User: How can a binder grip a site that combines an exposed strand, hydrophobic side chains and helices carrying both kinds of charge? The target is a bacterial RelE/StbE family addiction module toxin.

Target: MIYEVRYDELALKQLKKMDRATKELIISYIEKNLVGTENPRLKGKPLVRNLADLWRYRVENYRIIAEINGNEITIFILEVEHRSKIYKKS

Starting nanobody: QVKLEESGGGLVQAGGSLRLSCAASERDSDINRMAWFRQAPGAEREFVAVISWYSGITYYADSVKGRFTISRDNAKVTVYLQMNNLKREDTAVYFCAVQLLGLVSLRPSGFDYWGQGTQVTVSS

Co-folded model of the target and the binder:
Amino acid sequence: MIYEVRYDELALKQLKKMDRATKELIISYIEKNLVGTENPRLKGKPLVRNLADLWRYRVENYRIIAEINGNEITIFILEVEHRSKIYKKS
Amino acid sequence: QVKLEESGGGLVQAGGSLRLSCAASERDSDINRMAWFRQAPGAEREFVAVISWYSGITYYADSVKGRFTISRDNAKVTVYLQMNNLKREDTAVYFCAVQLLGLVSLRPSGFDYWGQGTQVTVSS
């Protein structure tokens, strides 16, 4: 099974605010590693312990938060943020 | 809104070459990929080749791999399709398509804007 990718509205808004070089870096990573992959969990790590469908990938100083949906065979790109941002999970 | 203009089609003998061009008029849009599709009479529109706007990564249909080359010129917002060693089965209307950042798919439904097409006819 090969995965498709869909960008969520929030991720699109975040990318729109980035300079061209940063967008190119993040989008190139997604295109190279996630689009059409048979193993979306080959890279990255679970965002939250024991939630295997929420995944994070690192691209230099940025992280990509994704949902891996096995039923739709789709990776949803939820957020792209600079790593320095404080993140707290409930 | 993106408007697309294809050019470069025509009549060519089998074994010959053609180069297609597609210029996009971009207005405040995040182009993710540009692609070529083709449609023979009585057939469904089929994927030919795609290039990622930011990364330059390409993907080809198996039927054209090794014979066709897609490339881009970012400054002109233009995509090209170099078609070598043409065969009669390559006869079709060739359509340029743009995929905005969003759904990343090779199906026609994954593409947001389409050109009107340019005819390629390969004679024996």

Reply: It has to bury the nonpolar surface while giving partners to the polar groups it covers. All structures and outcomes here are computed, not measured, with binding judged by how a structure prediction model rates each interface. Numbering is sequential along each chain, without an antibody scheme.

User: The nanobody's Y54 rests on target E24 and I27, and its V104 on target V5, Y7 and V35. What does Y54→N/V104→I do?

Reply: Predicted binding is weaker. The model cannot place this mutant reliably, so no contacts show which mutation is responsible.

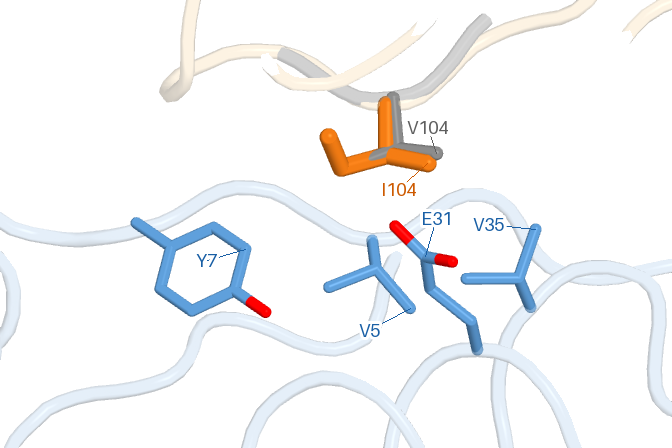
V104→I beside target V5, Y7 and V35, with the old side chain gray, the new one orange and target residues blue. Dashes in these pictures mark polar contacts in a single prediction; the text follows the consensus of the predictions, so the two can differ.

User: What about Y54→F/G110→A? Y54 has those same partners, while G110 has no stable one.

Reply: This mutant scores above the start and becomes the incumbent. F54 still covers target E24 and I27, suggesting the hydroxyl is dispensable, though binder R33 loses its salt bridge to target E31. A110 stays out of contact, and the gain has no clear explanation.

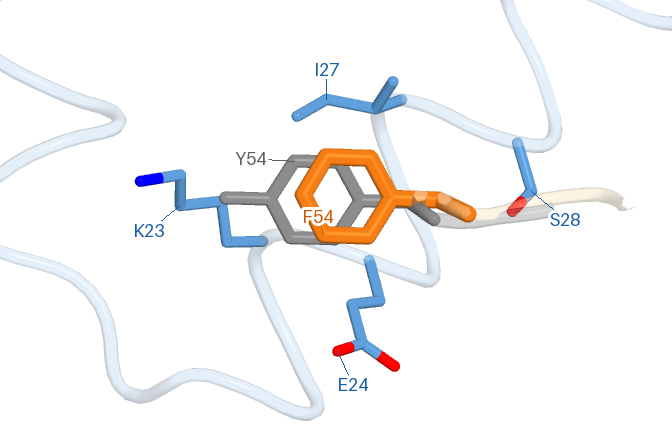
Y54→F near target E24 and I27.

User: In this incumbent, S29 and D30 lack steady partners, and L101 lies against target Y7, L12 and I27. How does S29→D/D30→E/L101→M fare?

Reply: It is predicted to bind better, and all three mutations carry forward. E30 forms a salt bridge with target K23, M101 keeps leucine's contacts, and D29 remains free. Glutamate's longer reach may help, but its effect is not isolated.

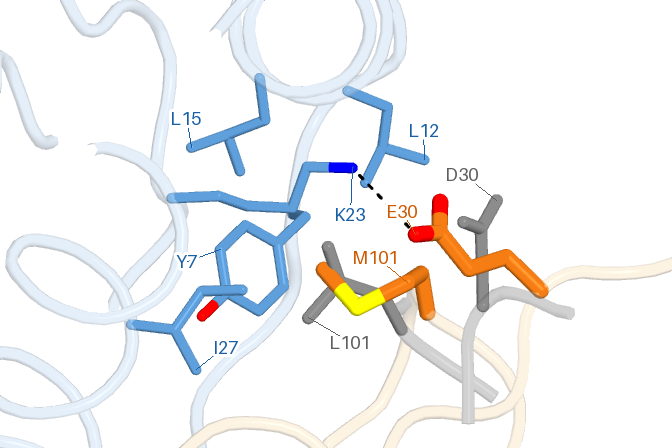
L101→M and D30→E with target Y7, L12, K23 and I27.

User: And M101→L/L103→G, where M101 occupies that hydrophobic patch and L103 leans on target R6?

Reply: It scores far below the incumbent, with no dependable pose. Leucine has already fitted at 101, so suspicion falls on G103, which removes a side chain and may loosen CDR3.

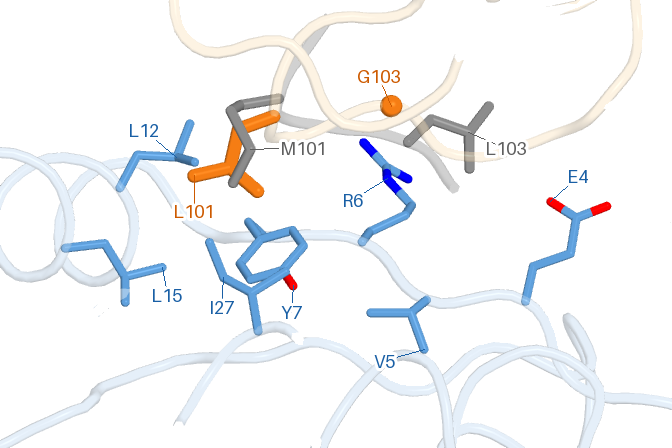
M101→L/L103→G with target R6, Y7, L12 and I27.

User: N32 grazes target I27 and E31, and L103 meets target R6. What happens with N32→I/L103→F?

Reply: Predicted binding is much weaker. I32 stays marginal, while F103 touches target E4 and R6. Binder E30 and F54 lose target K23, and binder R27 approaches the like-charged target R20, so the cost may arise away from the mutations.

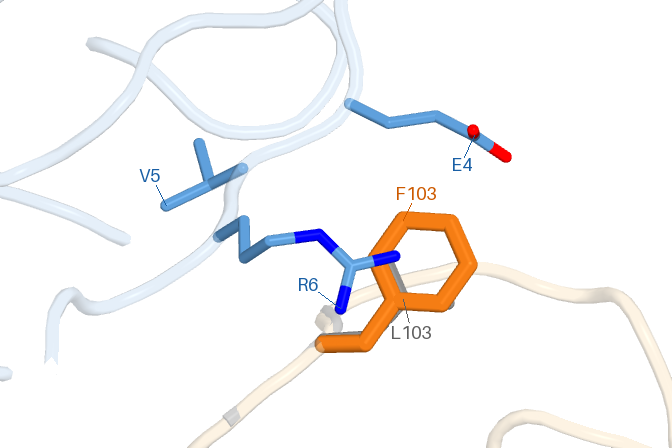
L103→F near target E4 and R6.

User: Consider E30→D/L103→V/V104→Y. E30 pairs with target K23, L103 contacts target R6, and V104 both packs and bonds to target V5's backbone.

Reply: It is predicted to be neutral, so the incumbent stays. D30 pairs with target K16, V103 retains its partner, and Y104 adds a hydrogen bond to target E31. Binder S105 loses its bond to target E4, so gains and losses may cancel.

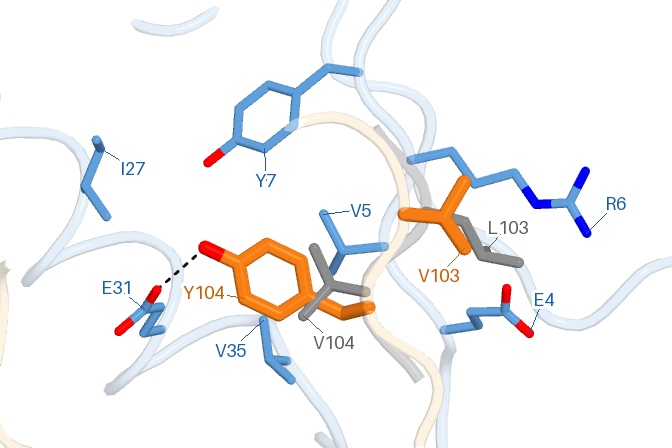
V104→Y and L103→V with target V5, R6, Y7 and E31.

User: R33 skims target E31 and V35, while G102 bonds backbone to backbone with target Y7. What of R33→P/G102→V?

Reply: By the model, it is far less likely to bind. The pose shifts, P33 has no lasting contact, and V102 touches target Y7 without the backbone bond. Binder M101 also loses target Y7 and I27. Strand pairing may leave no room for a side chain at 102, though proline could contribute.

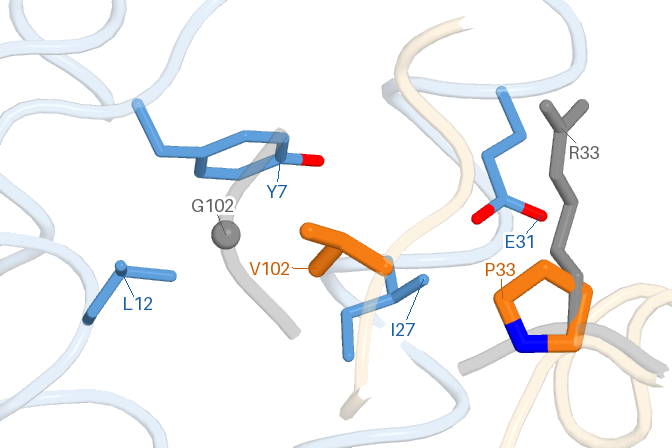
G102→V and R33→P near target Y7 and E31, with the old binder laid onto the new pose.

User: W53 only brushes target R20, and M101 covers target Y7, L12 and I27. How does W53→L/M101→L compare?

Reply: Predicted binding is much stronger, making this the incumbent. L101 holds the same patch, and L53's backbone hydrogen-bonds to target R20. That arginine also gains a salt bridge from binder D29 and packing from F54, while binder S55 settles against target E31. Removing the bulky indole plausibly lets the loops close in, although neither mutation is tested alone.

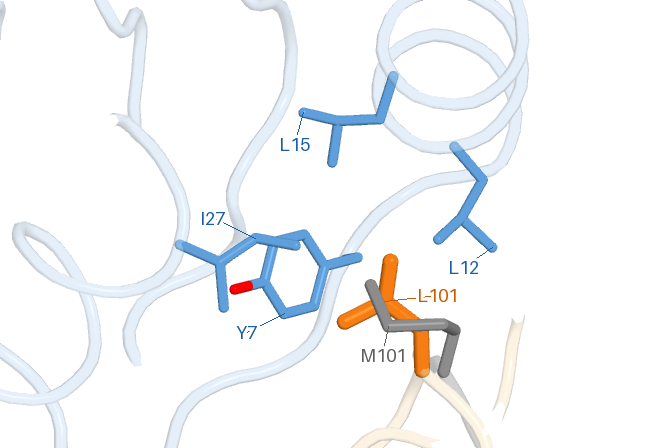
M101→L among target Y7, L12, L15 and I27.

User: S55 now touches target S28 and hydrogen-bonds to target E31, whereas L106 has no regular partner. What does S55→T/L106→G give?

Reply: It is predicted to be strongly deleterious, and the pose is uncertain. Threonine's methyl might crowd the helix, or glycine might make CDR3 too flexible.

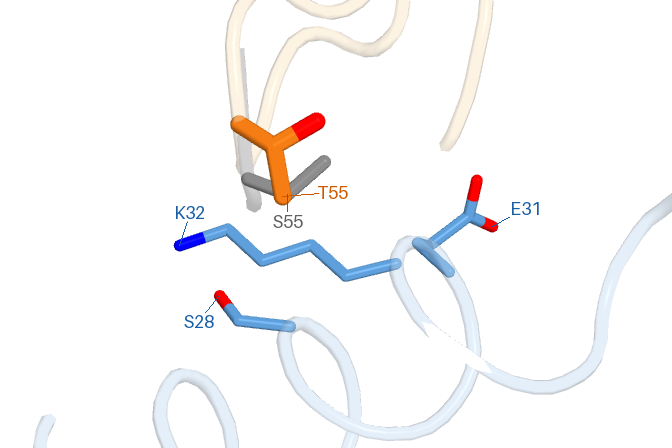
S55→T beside target S28, E31 and K32.

User: And I57→V/G102→T? I57 lies along target E31 and K32, and G102 pairs with target Y7.

Reply: This mutant is predicted to bind much worse and cannot be placed with confidence. Another branched residue at 102 fits the crowding idea, but trimming I57 may also matter.

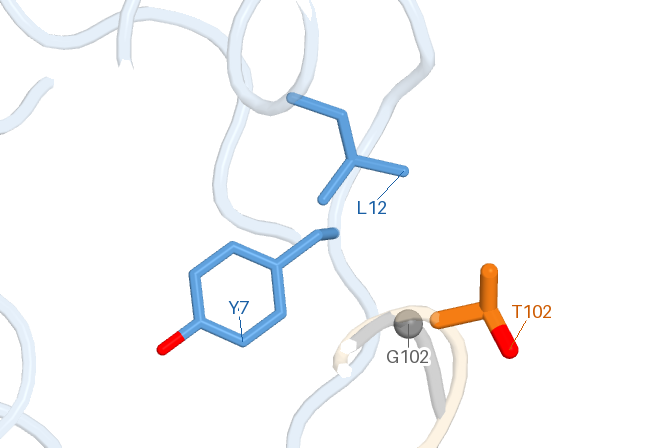
G102→T near target Y7 and L12.

User: V104 nestles among target V5, Y7 and V35, and R107 forms a salt bridge with target E4. What about V104→I/R107→S?

Reply: It scores below the incumbent. I104 preserves valine's contacts, but S107 no longer reaches the target. The missing bridge is a plausible cause, though isoleucine at 104 now appears in two weaker-scoring mutants.

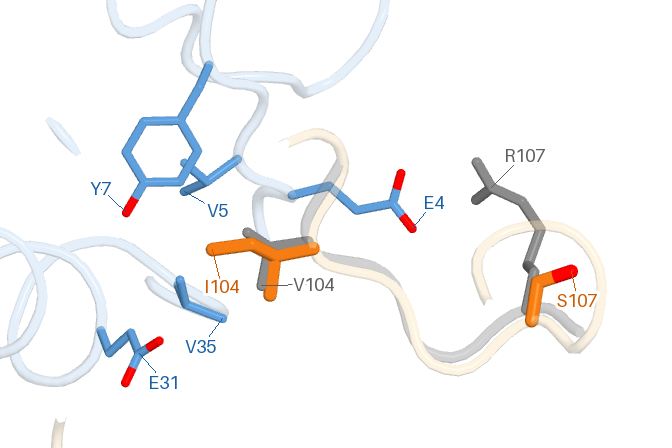
V104→I/R107→S with target E4, V5, Y7 and V35.

User: How does L53→Y/S55→P fare, given L53's backbone bond to target R20 and S55's bond to target E31?

Reply: Predicted binding is far weaker. Y53 has no steady partner, and P55 sits against target S28, E31 and K32 without the hydrogen bond. Binder S52 also loses its bond to target E31, although binder R33 regains its bridge there. Proline lacks a hydroxyl and may distort CDR2, while tyrosine restores aromatic bulk at 53.

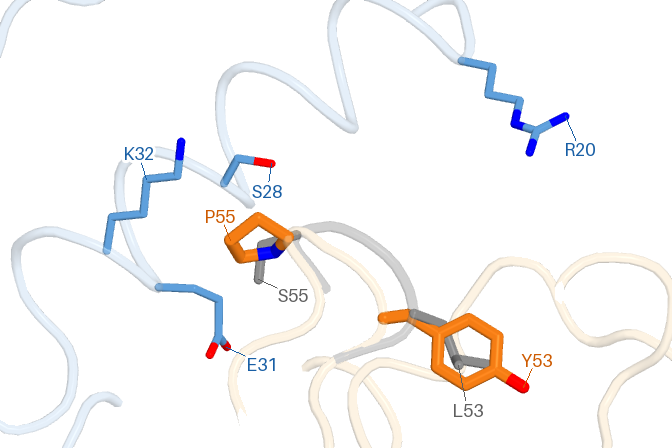
S55→P and L53→Y with target R20, S28, E31 and K32.

User: D29→G/R107→K alters the salt-bridge partners of target R20 and E4, respectively. What follows?

Reply: Predicted binding is about unchanged, and the incumbent remains. G29 loses its contact, and K107 only just reaches target E4. Neither bridge seems essential, though a positive charge at 107 may still help.

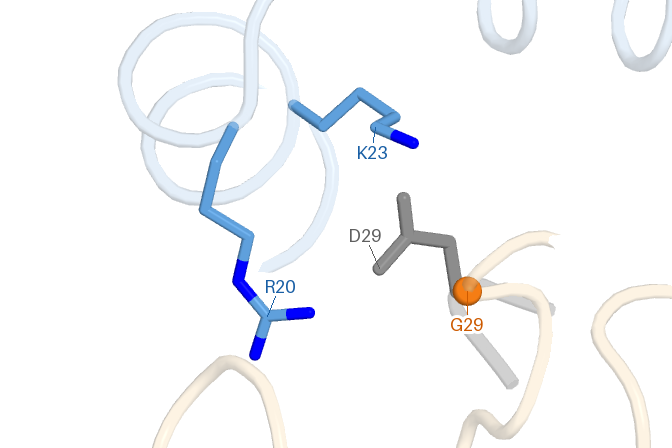
D29→G near target R20 and K23.

User: L101 fills the hydrophobic patch, while S105 and R107 engage target E4. What does L101→E/S105→M/R107→W do?

Reply: It scores far below the incumbent, without a reliable pose. Burying a carboxylate among nonpolar residues is probably costly, and both polar partners of target E4 are replaced too.

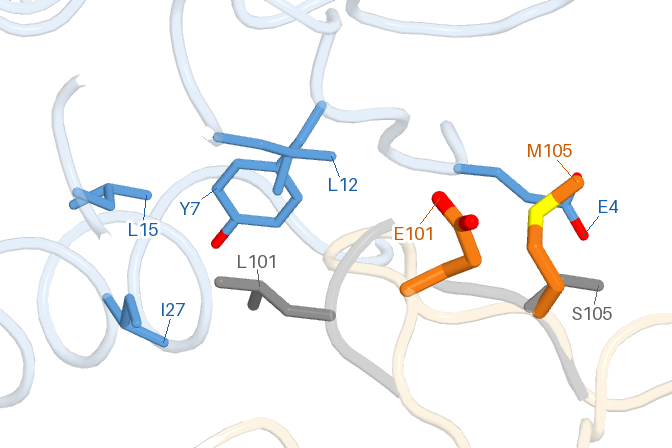
L101→E and S105→M near target E4, Y7, L12 and I27, with the mutant laid onto the earlier design's pose.

User: And L53→M/V104→T, where L53 bonds to target R20 and V104 touches target V5, Y7 and V35?

Reply: It is predicted to bind worse. M53 keeps the backbone bond. T104 adds a hydrogen bond to target V5's backbone but loses target Y7, and binder S55 stops packing against target E31. A hydroxyl may suit this nonpolar pocket poorly, though methionine could share the blame.

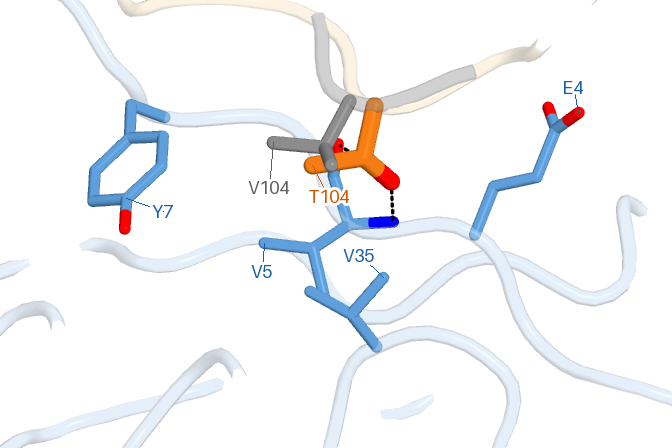
V104→T beside target V5, Y7 and V35.

User: D29 pairs with target R20, and F54 spans target R20, K23, E24 and I27. What about D29→W/F54→K?

Reply: By the model, it is much less likely to bind. W29 lies on target L15, K16 and K23, while K54 retains only target I27. Target R20 loses its bond to binder L53 and has binder R27 close by. Lost aromatic packing and extra positive charge beside a basic surface are likely causes.

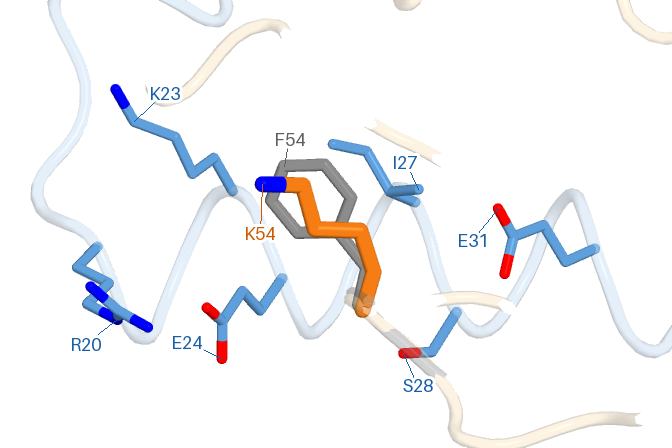
F54→K near target R20, K23, E24 and I27.

User: Which design comes out best, and what does this target want?

Reply: The best carries S29→D/D30→E/W53→L/Y54→F/G110→A, with position 101 back to leucine. It scores far above the start, with a confidently predicted interface.

Final nanobody: QVKLEESGGGLVQAGGSLRLSCAASERDDEINRMAWFRQAPGAEREFVAVISLFSGITYYADSVKGRFTISRDNAKVTVYLQMNNLKREDTAVYFCAVQLLGLVSLRPSAFDYWGQGTQVTVSS

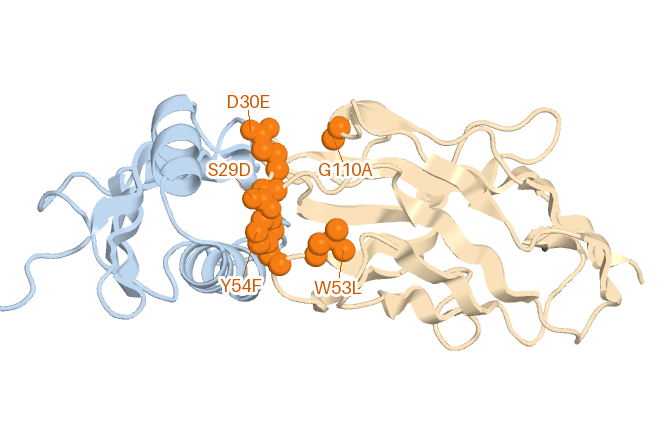
The final complex, with the target pale blue, the binder pale orange and side chains that differ from the start as orange spheres.

The predictions favor a CDR3 that pairs with the target strand through the backbones of G102 and V104. Nonpolar side chains at 101 and 104 cover the hydrophobic patch, an aliphatic one at 103 meets target R6, and binder S105 and R107 engage target E4. Along the helix, they favor leucine at binder position 53, phenylalanine at 54 and isoleucine at 57, with serines at 52 and 55 bonding to target E31. Acids at 29 and 30 complement target R20 and K16, though the first seems optional.

They disfavor branching at 102, glycine at 103, proline at 55, bulky aromatics at 53, and charge at 54 or 101. Each preference is an inference, because every mutant combines mutations.